User: The target is the bacterial [ribosomal protein bS18]-alanine N-acetyltransferase.

Target sequence: MTEQHIPRVAELEKRCFSTPWSENALSEELSNNFARFIVALSNGEIVGYIGSHNVLGEVYITNVAVFPEYRKKGFGEALIKMLVETVKNENADFITLEVRKSNASAIKLYEKCGFCAVGERKSFYEKPCEDAILMTKNFN

Starting minibinder: GYFELERKILDLIDALRENIEAAKEAGLEEAVRRLEIVLVYAEALYDDHERAGGRQMGRIARYRERIKREYEKIARKYGLHVYNV

Expert: Every structure and every effect on binding here is a computed prediction, not a measurement.

User: The first round is Ala44Lys + Asp48Tyr in the binder's helix 2. The start has no reliable pose, so their original contacts are unknown. Is predicted binding stronger or weaker?

Expert: Stronger, and this becomes the working design. Lys44 rests against target Asn33 and Phe34, and Tyr48 against target Phe34 and His53. An aromatic ring probably suits those rings better than a carboxylate does, but neither mutation can be credited alone.

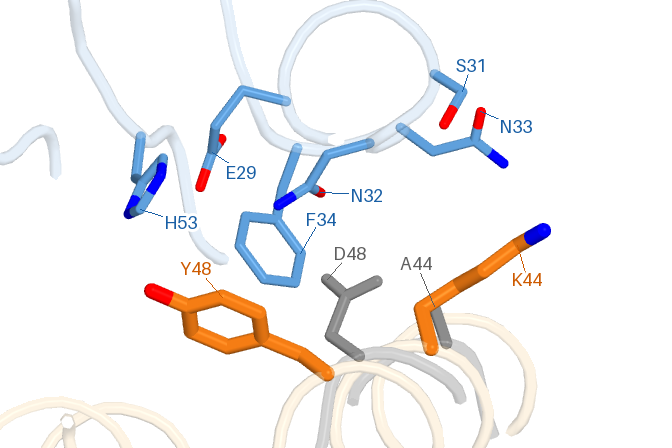
Ala44Lys + Asp48Tyr, with old side chains gray, new ones orange, and target residues including Asn33, Phe34 and His53 blue. Each close-up shows one of several predicted models, with close polar atoms joined by dashes; the text goes by what most predictions agree on, which may be fewer bonds.

User: In helix 3, Arg62 forms a salt bridge with target Glu98, near the like-charged Arg121. Binder Arg66 pairs with target Glu58, touches Val55 and Leu56, and hydrogen-bonds to Leu56's backbone. Rate Arg62Thr + Arg66Asn as positive, negative or null for predicted affinity.

Expert: Strongly negative, most likely. No dependable pose remains. The short, neutral replacements presumably forfeit both salt bridges.

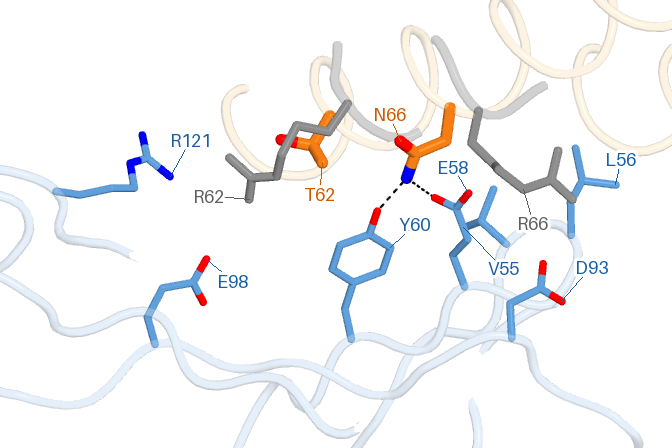
Arg62Thr + Arg66Asn near target Leu56, Glu58, Glu98 and Arg121.

User: Tyr41 in helix 2 lies against target Val55 and Leu56. Is Tyr41Arg likely to make the binder stickier?

Expert: No, it is predicted to be far less sticky, with uncertain placement. A charged group is probably a poor cover for those hydrophobic side chains.

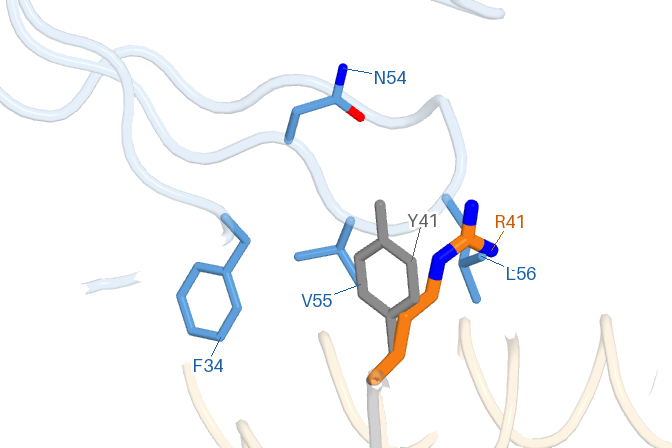
Tyr41Arg overlaid on the earlier pose, beside target Phe34, Val55 and Leu56.

User: Arg62Lys + Arg66Glu replaces the partners of target Glu98 and Glu58. Pick the word for its modelled binding: stronger or weaker?

Expert: Much weaker, without a settled pose. Lysine keeps its position's charge, while Glu66 may repel target Glu58, though this round cannot separate their effects.

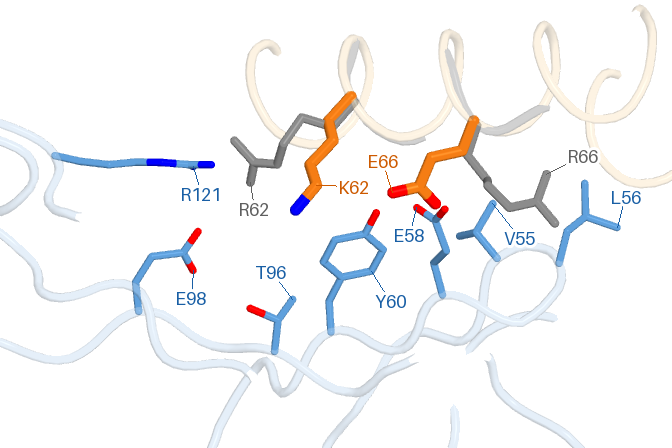
Arg62Lys + Arg66Glu overlaid near target Glu58, Glu98 and Arg121.

User: How would you rate Arg66Tyr for predicted affinity? It changes only the arginine touching target Val55, Leu56 and Glu58.

Expert: Strongly negative, most likely, and its contacts cannot be assigned. Tyrosine offers a packing surface but no positive charge, suggesting that bulk is not enough here.

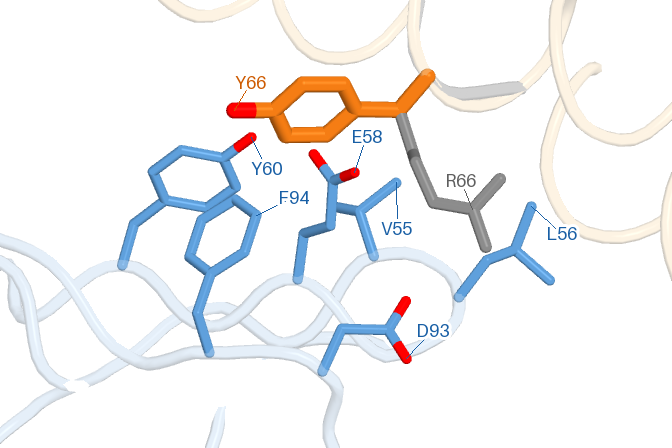
Arg66Tyr overlaid beside target Val55, Leu56 and Glu58.

User: Is Arg66Glu alone, replacing that same partner of target Glu58, likely to make the binder stickier?

Expert: No, expect it to be far less sticky, with no clear docking. This charge reversal is damaging even with binder Arg62 intact, plausibly because attraction becomes repulsion.

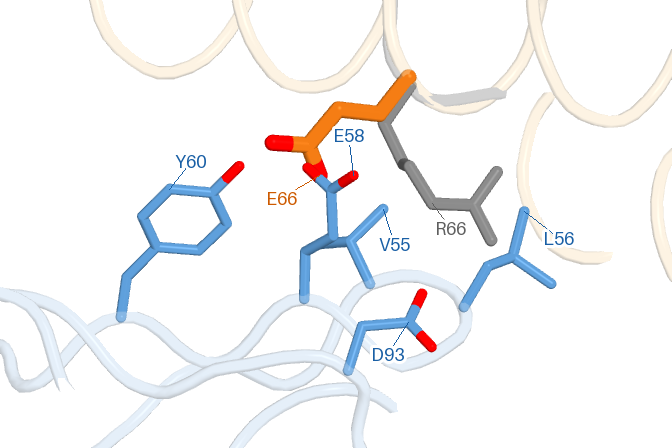
Arg66Glu overlaid near target Leu56, Glu58 and Tyr60.

User: Tyr41 covers target Val55 and Leu56. Tyr63, in binder helix 3, nestles among target Phe34, His53, Val55 and Tyr60 and hydrogen-bonds to His53. Is Tyr41Arg + Tyr63Ile predicted to bind more strongly or more weakly?

Expert: Far more weakly, with no trustworthy pose. Tyr41Arg does that by itself, so the pair says little about isoleucine.

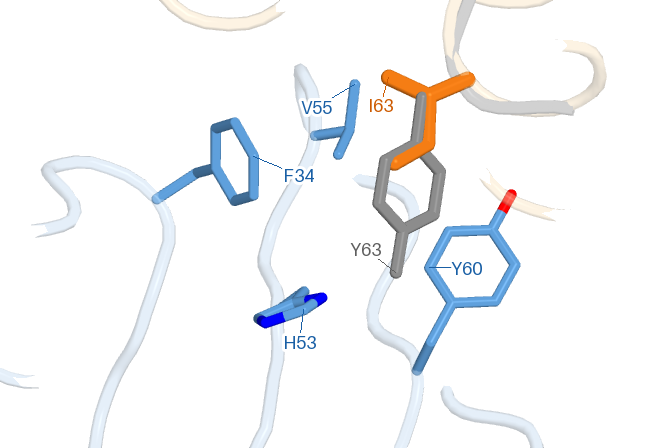
Tyr63Ile overlaid among target Phe34, His53, Val55 and Tyr60.

User: Rate Tyr63Val, replacing just the ring bonded to target His53: positive, negative or null for predicted affinity?

Expert: Strongly negative, most likely. The binder's position is unresolved. Valine is hydrophobic, but it cannot make that hydrogen bond and is probably too short to reach the surrounding rings.

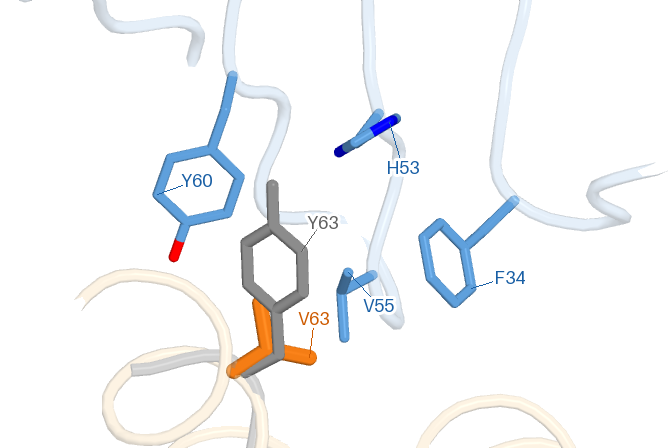
Tyr63Val overlaid among target Phe34, His53, Val55 and Tyr60.

User: Lys44 in helix 2 touches target Asn33 and Phe34. Is Lys44Arg expected to make the binder stickier?

Expert: No, likely less sticky, and the pose becomes doubtful. The charge is unchanged, so arginine's broader tip may fit less well, but the contacts do not settle it.

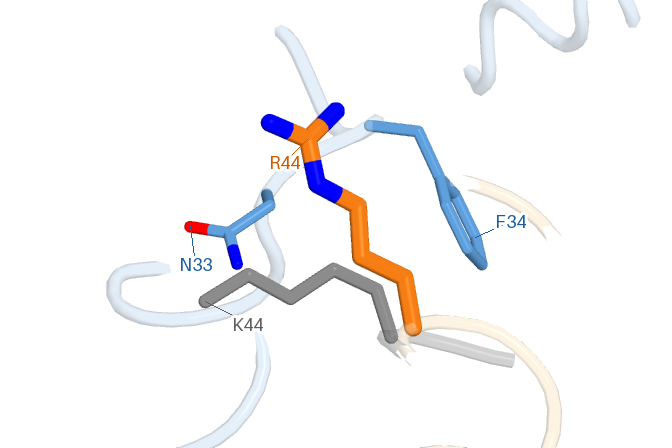
Lys44Arg beside target Asn33 and Phe34.

User: Tyr63His puts a different ring where tyrosine meets target Phe34, His53, Val55 and Tyr60. Stronger or weaker in the prediction?

Expert: Much weaker, with no reliable arrangement. Histidine is smaller and more polar, so it probably cannot reproduce tyrosine's packing or the reach of its hydroxyl.

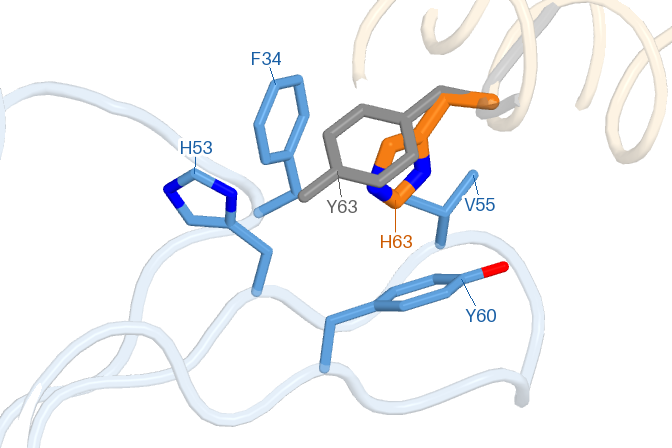
Tyr63His overlaid among target Phe34, His53, Val55 and Tyr60.

User: Ile67 in helix 3 sits against target Val55 and Leu56. How does Ile67Asp rate for predicted affinity?

Expert: Negative, most likely, and the docking is uncertain. Burying a carboxylate against this greasy patch would cost it water contacts with little in return.

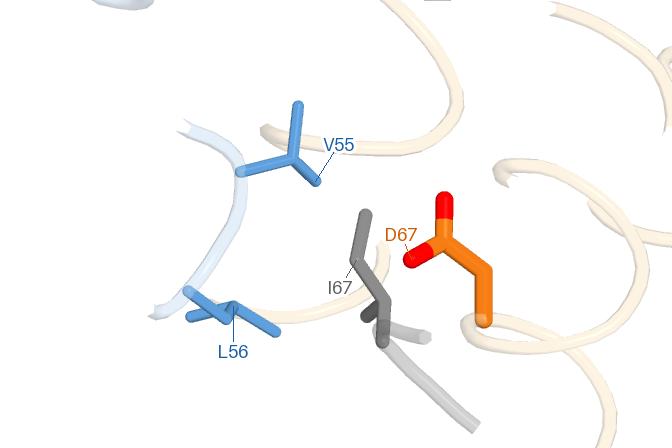
Ile67Asp beside target Val55 and Leu56.

User: Arg51 in helix 2 only grazes target Ser31, while binder Arg66 holds target Glu58 and the Leu56 backbone. Is Arg51His + Arg66Lys likely to be stickier?

Expert: No, it is predicted to be less sticky and lacks a firm pose. The loss is smaller than with the earlier Arg66 replacements, perhaps because lysine keeps the charge, though the second mutation clouds the comparison.

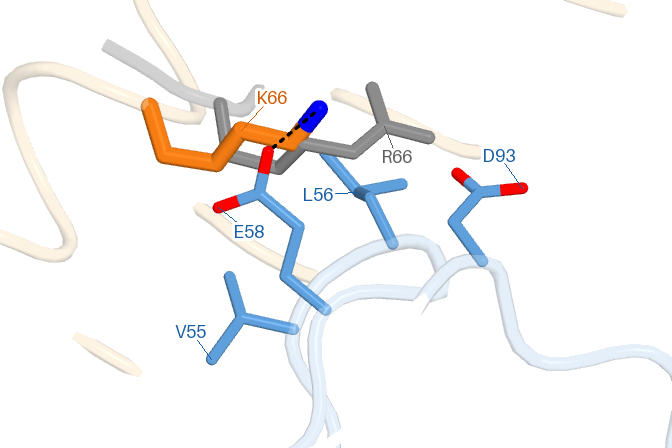
Arg66Lys near target Val55, Leu56 and Glu58.

User: Val40 in helix 2 makes no consistent contact with the target. Pick the word for Val40Glu's modelled binding: stronger or weaker?

Expert: Much stronger, and it joins the working design. Glu40 hydrogen-bonds to target Asn33, while binder Arg51 and Arg62 gain contact with target Glu28 and Arg121, respectively. The longer, polar side chain may help seat the whole interface.

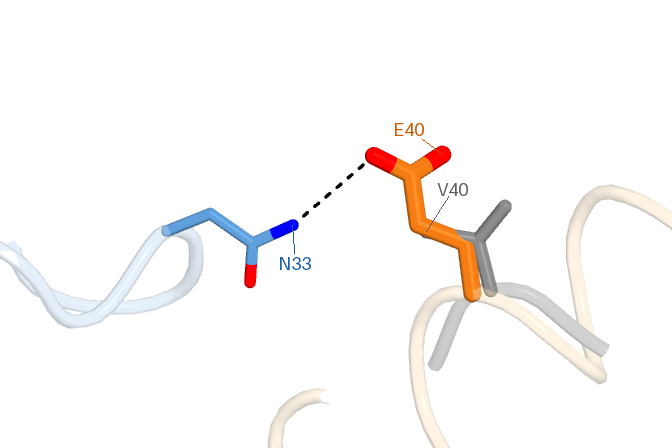
Val40Glu beside target Asn33.

User: Arg59 in helix 3 leans on target Thr62. Rate Arg59Thr as positive, negative or null for predicted affinity.

Expert: Negative, most likely. Thr59 finds no lasting partner, and binder Arg62 trades its packing against target Arg121 for Tyr60. Threonine seems too short to span the gap.

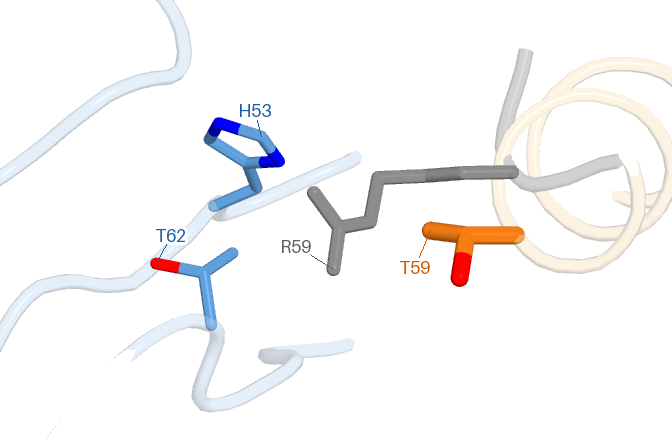
Arg59Thr near target His53 and Thr62.

User: Binder Arg51 now lies against target Glu28. Is Arg51Leu expected to make the binder stickier?

Expert: No, likely less sticky, although Leu51 still touches Glu28 and binder Arg66 picks up packing against target Leu56. A positive charge probably suits the target's acidic Glu28 and Glu29 better than a hydrocarbon does.

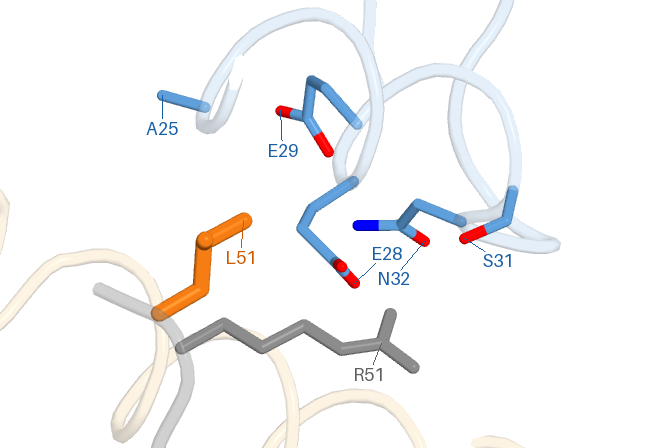
Arg51Leu near target Ala25, Glu28 and Glu29.

User: Leu45 in helix 2 just brushes target Phe34. Is predicted binding stronger or weaker with Leu45Tyr?

Expert: Stronger, so the working design takes it. Tyr45 reaches target Phe34, His53 and Val55 and hydrogen-bonds to the Asn54 backbone, apparently filling space that leucine leaves open. Its neighbours adjust: Glu40 swaps its bond to target Asn33 for contact with Phe34, Lys44 moves from target Asn33 to Asn32, and Tyr48 from target Phe34 to Trp21.

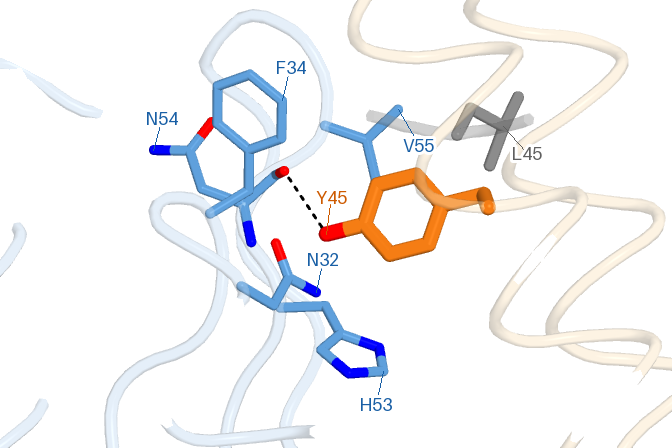
Leu45Tyr among target Phe34, His53, Asn54 and Val55.

User: Arg55, in a binder loop, hydrogen-bonds to the backbone of target Thr19. Tyr63 bonds to target His53 and touches Val55 and Tyr60. How does Arg55Trp + Tyr63Phe rate for predicted affinity?

Expert: Strongly negative, most likely. The binder shifts, putting Trp55 on target Trp21 and Phe63 on target His53 and Thr62. Binder Arg34 and Ile37 take over target Leu56 from Tyr41, and Tyr45 loses its backbone bond. Removing two polar anchors may let the binder slide, but neither mutation is isolated.

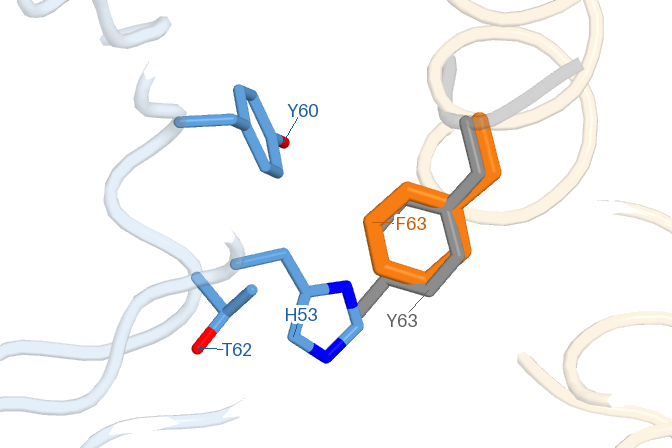
Tyr63Phe near target His53, Tyr60 and Thr62, with the old binder laid onto the new pose.

User: Arg66 and Arg69 in helix 3 both form salt bridges with target Glu58. Is Arg66Glu + Arg69Lys likely to make the binder stickier?

Expert: No, it is predicted to be far less sticky, with no definite pose. Lysine's charge apparently cannot offset an acid facing Glu58, consistent with Arg66Glu alone.

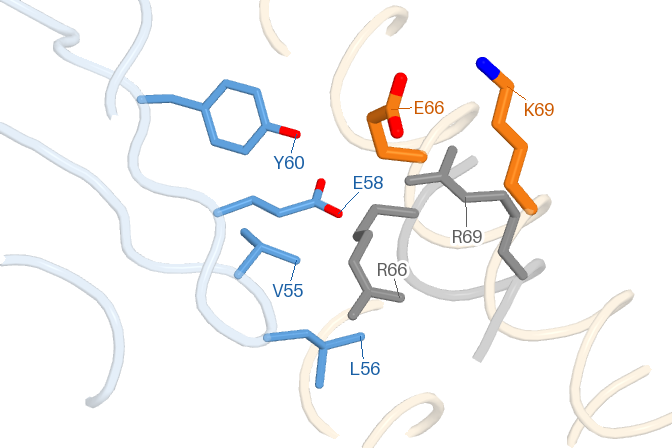
Arg66Glu + Arg69Lys near target Val55, Leu56 and Glu58.

User: Tyr63Phe + Arg66Pro replaces the partners of target His53 and Glu58. Is its modelled binding stronger or weaker?

Expert: Much weaker. The binder shifts again, with Phe63 on target His53 and Thr62, and Pro66 on target Tyr60. Tyr41 leaves target Leu56, and Tyr45 leaves target Asn54 and Val55. Proline removes the salt bridge and may distort helix 3. Both shifted variants lack the Tyr63 hydroxyl, which suggests a positioning role without proving it.

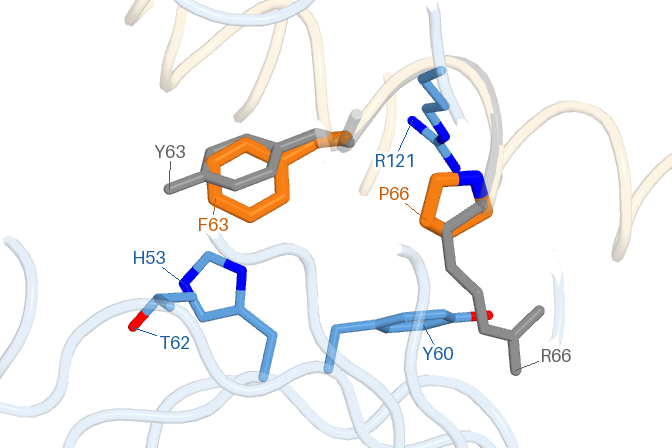
Tyr63Phe + Arg66Pro near target His53, Tyr60 and Thr62, with the old binder laid onto the new pose.

User: Which design ranks best overall?

Expert: The one carrying Val40Glu + Ala44Lys + Leu45Tyr + Asp48Tyr, all in helix 2. It ranks far above the start and has a confidently predicted interface.

Its sequence: GYFELERKILDLIDALRENIEAAKEAGLEEAVRRLEIVLEYAEKYYDYHERAGGRQMGRIARYRERIKREYEKIARKYGLHVYNV

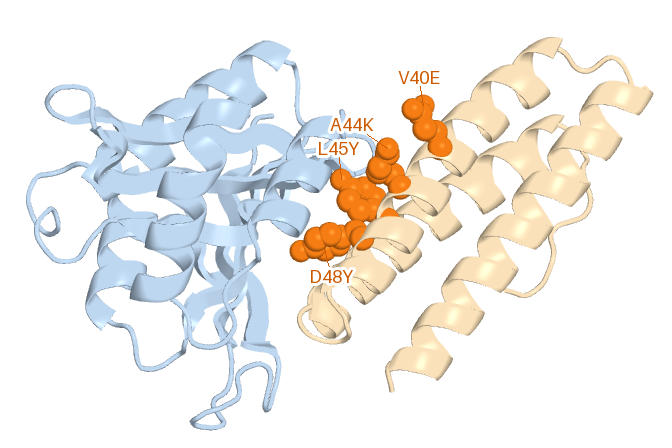
The whole complex, with the target pale blue, the binder pale orange, and side chains that differ from the start as orange spheres.

User: What does this target want from a binder?

Expert: The predictions favor an aromatic and hydrophobic centre. Binder Tyr41, Tyr45, Tyr48, Tyr63 and Ile67 together cover target Trp21, Phe34, His53, Val55, Leu56 and Tyr60. The tyrosines at 45 and 63 also supply hydrogen bonds.

Around that centre, they favor long, positive side chains facing the target's acids: Arg51 for target Glu28 and Glu29, Arg59 and Arg62 for target Glu98, and Arg66 and Arg69 for target Glu58. Binder Glu40 and Lys44 suit the edge beside target Phe34, and binder Arg55 reaches the backbone of target Thr19.

They disfavor charges at binder positions 41 and 67, smaller residues at 63, threonine at 59, leucine at 51 and even the conservative arginine at 44. Every variant that gives up Arg66 is also predicted to bind more weakly, probably because that side chain supplies packing, a backbone hydrogen bond and a salt bridge at once.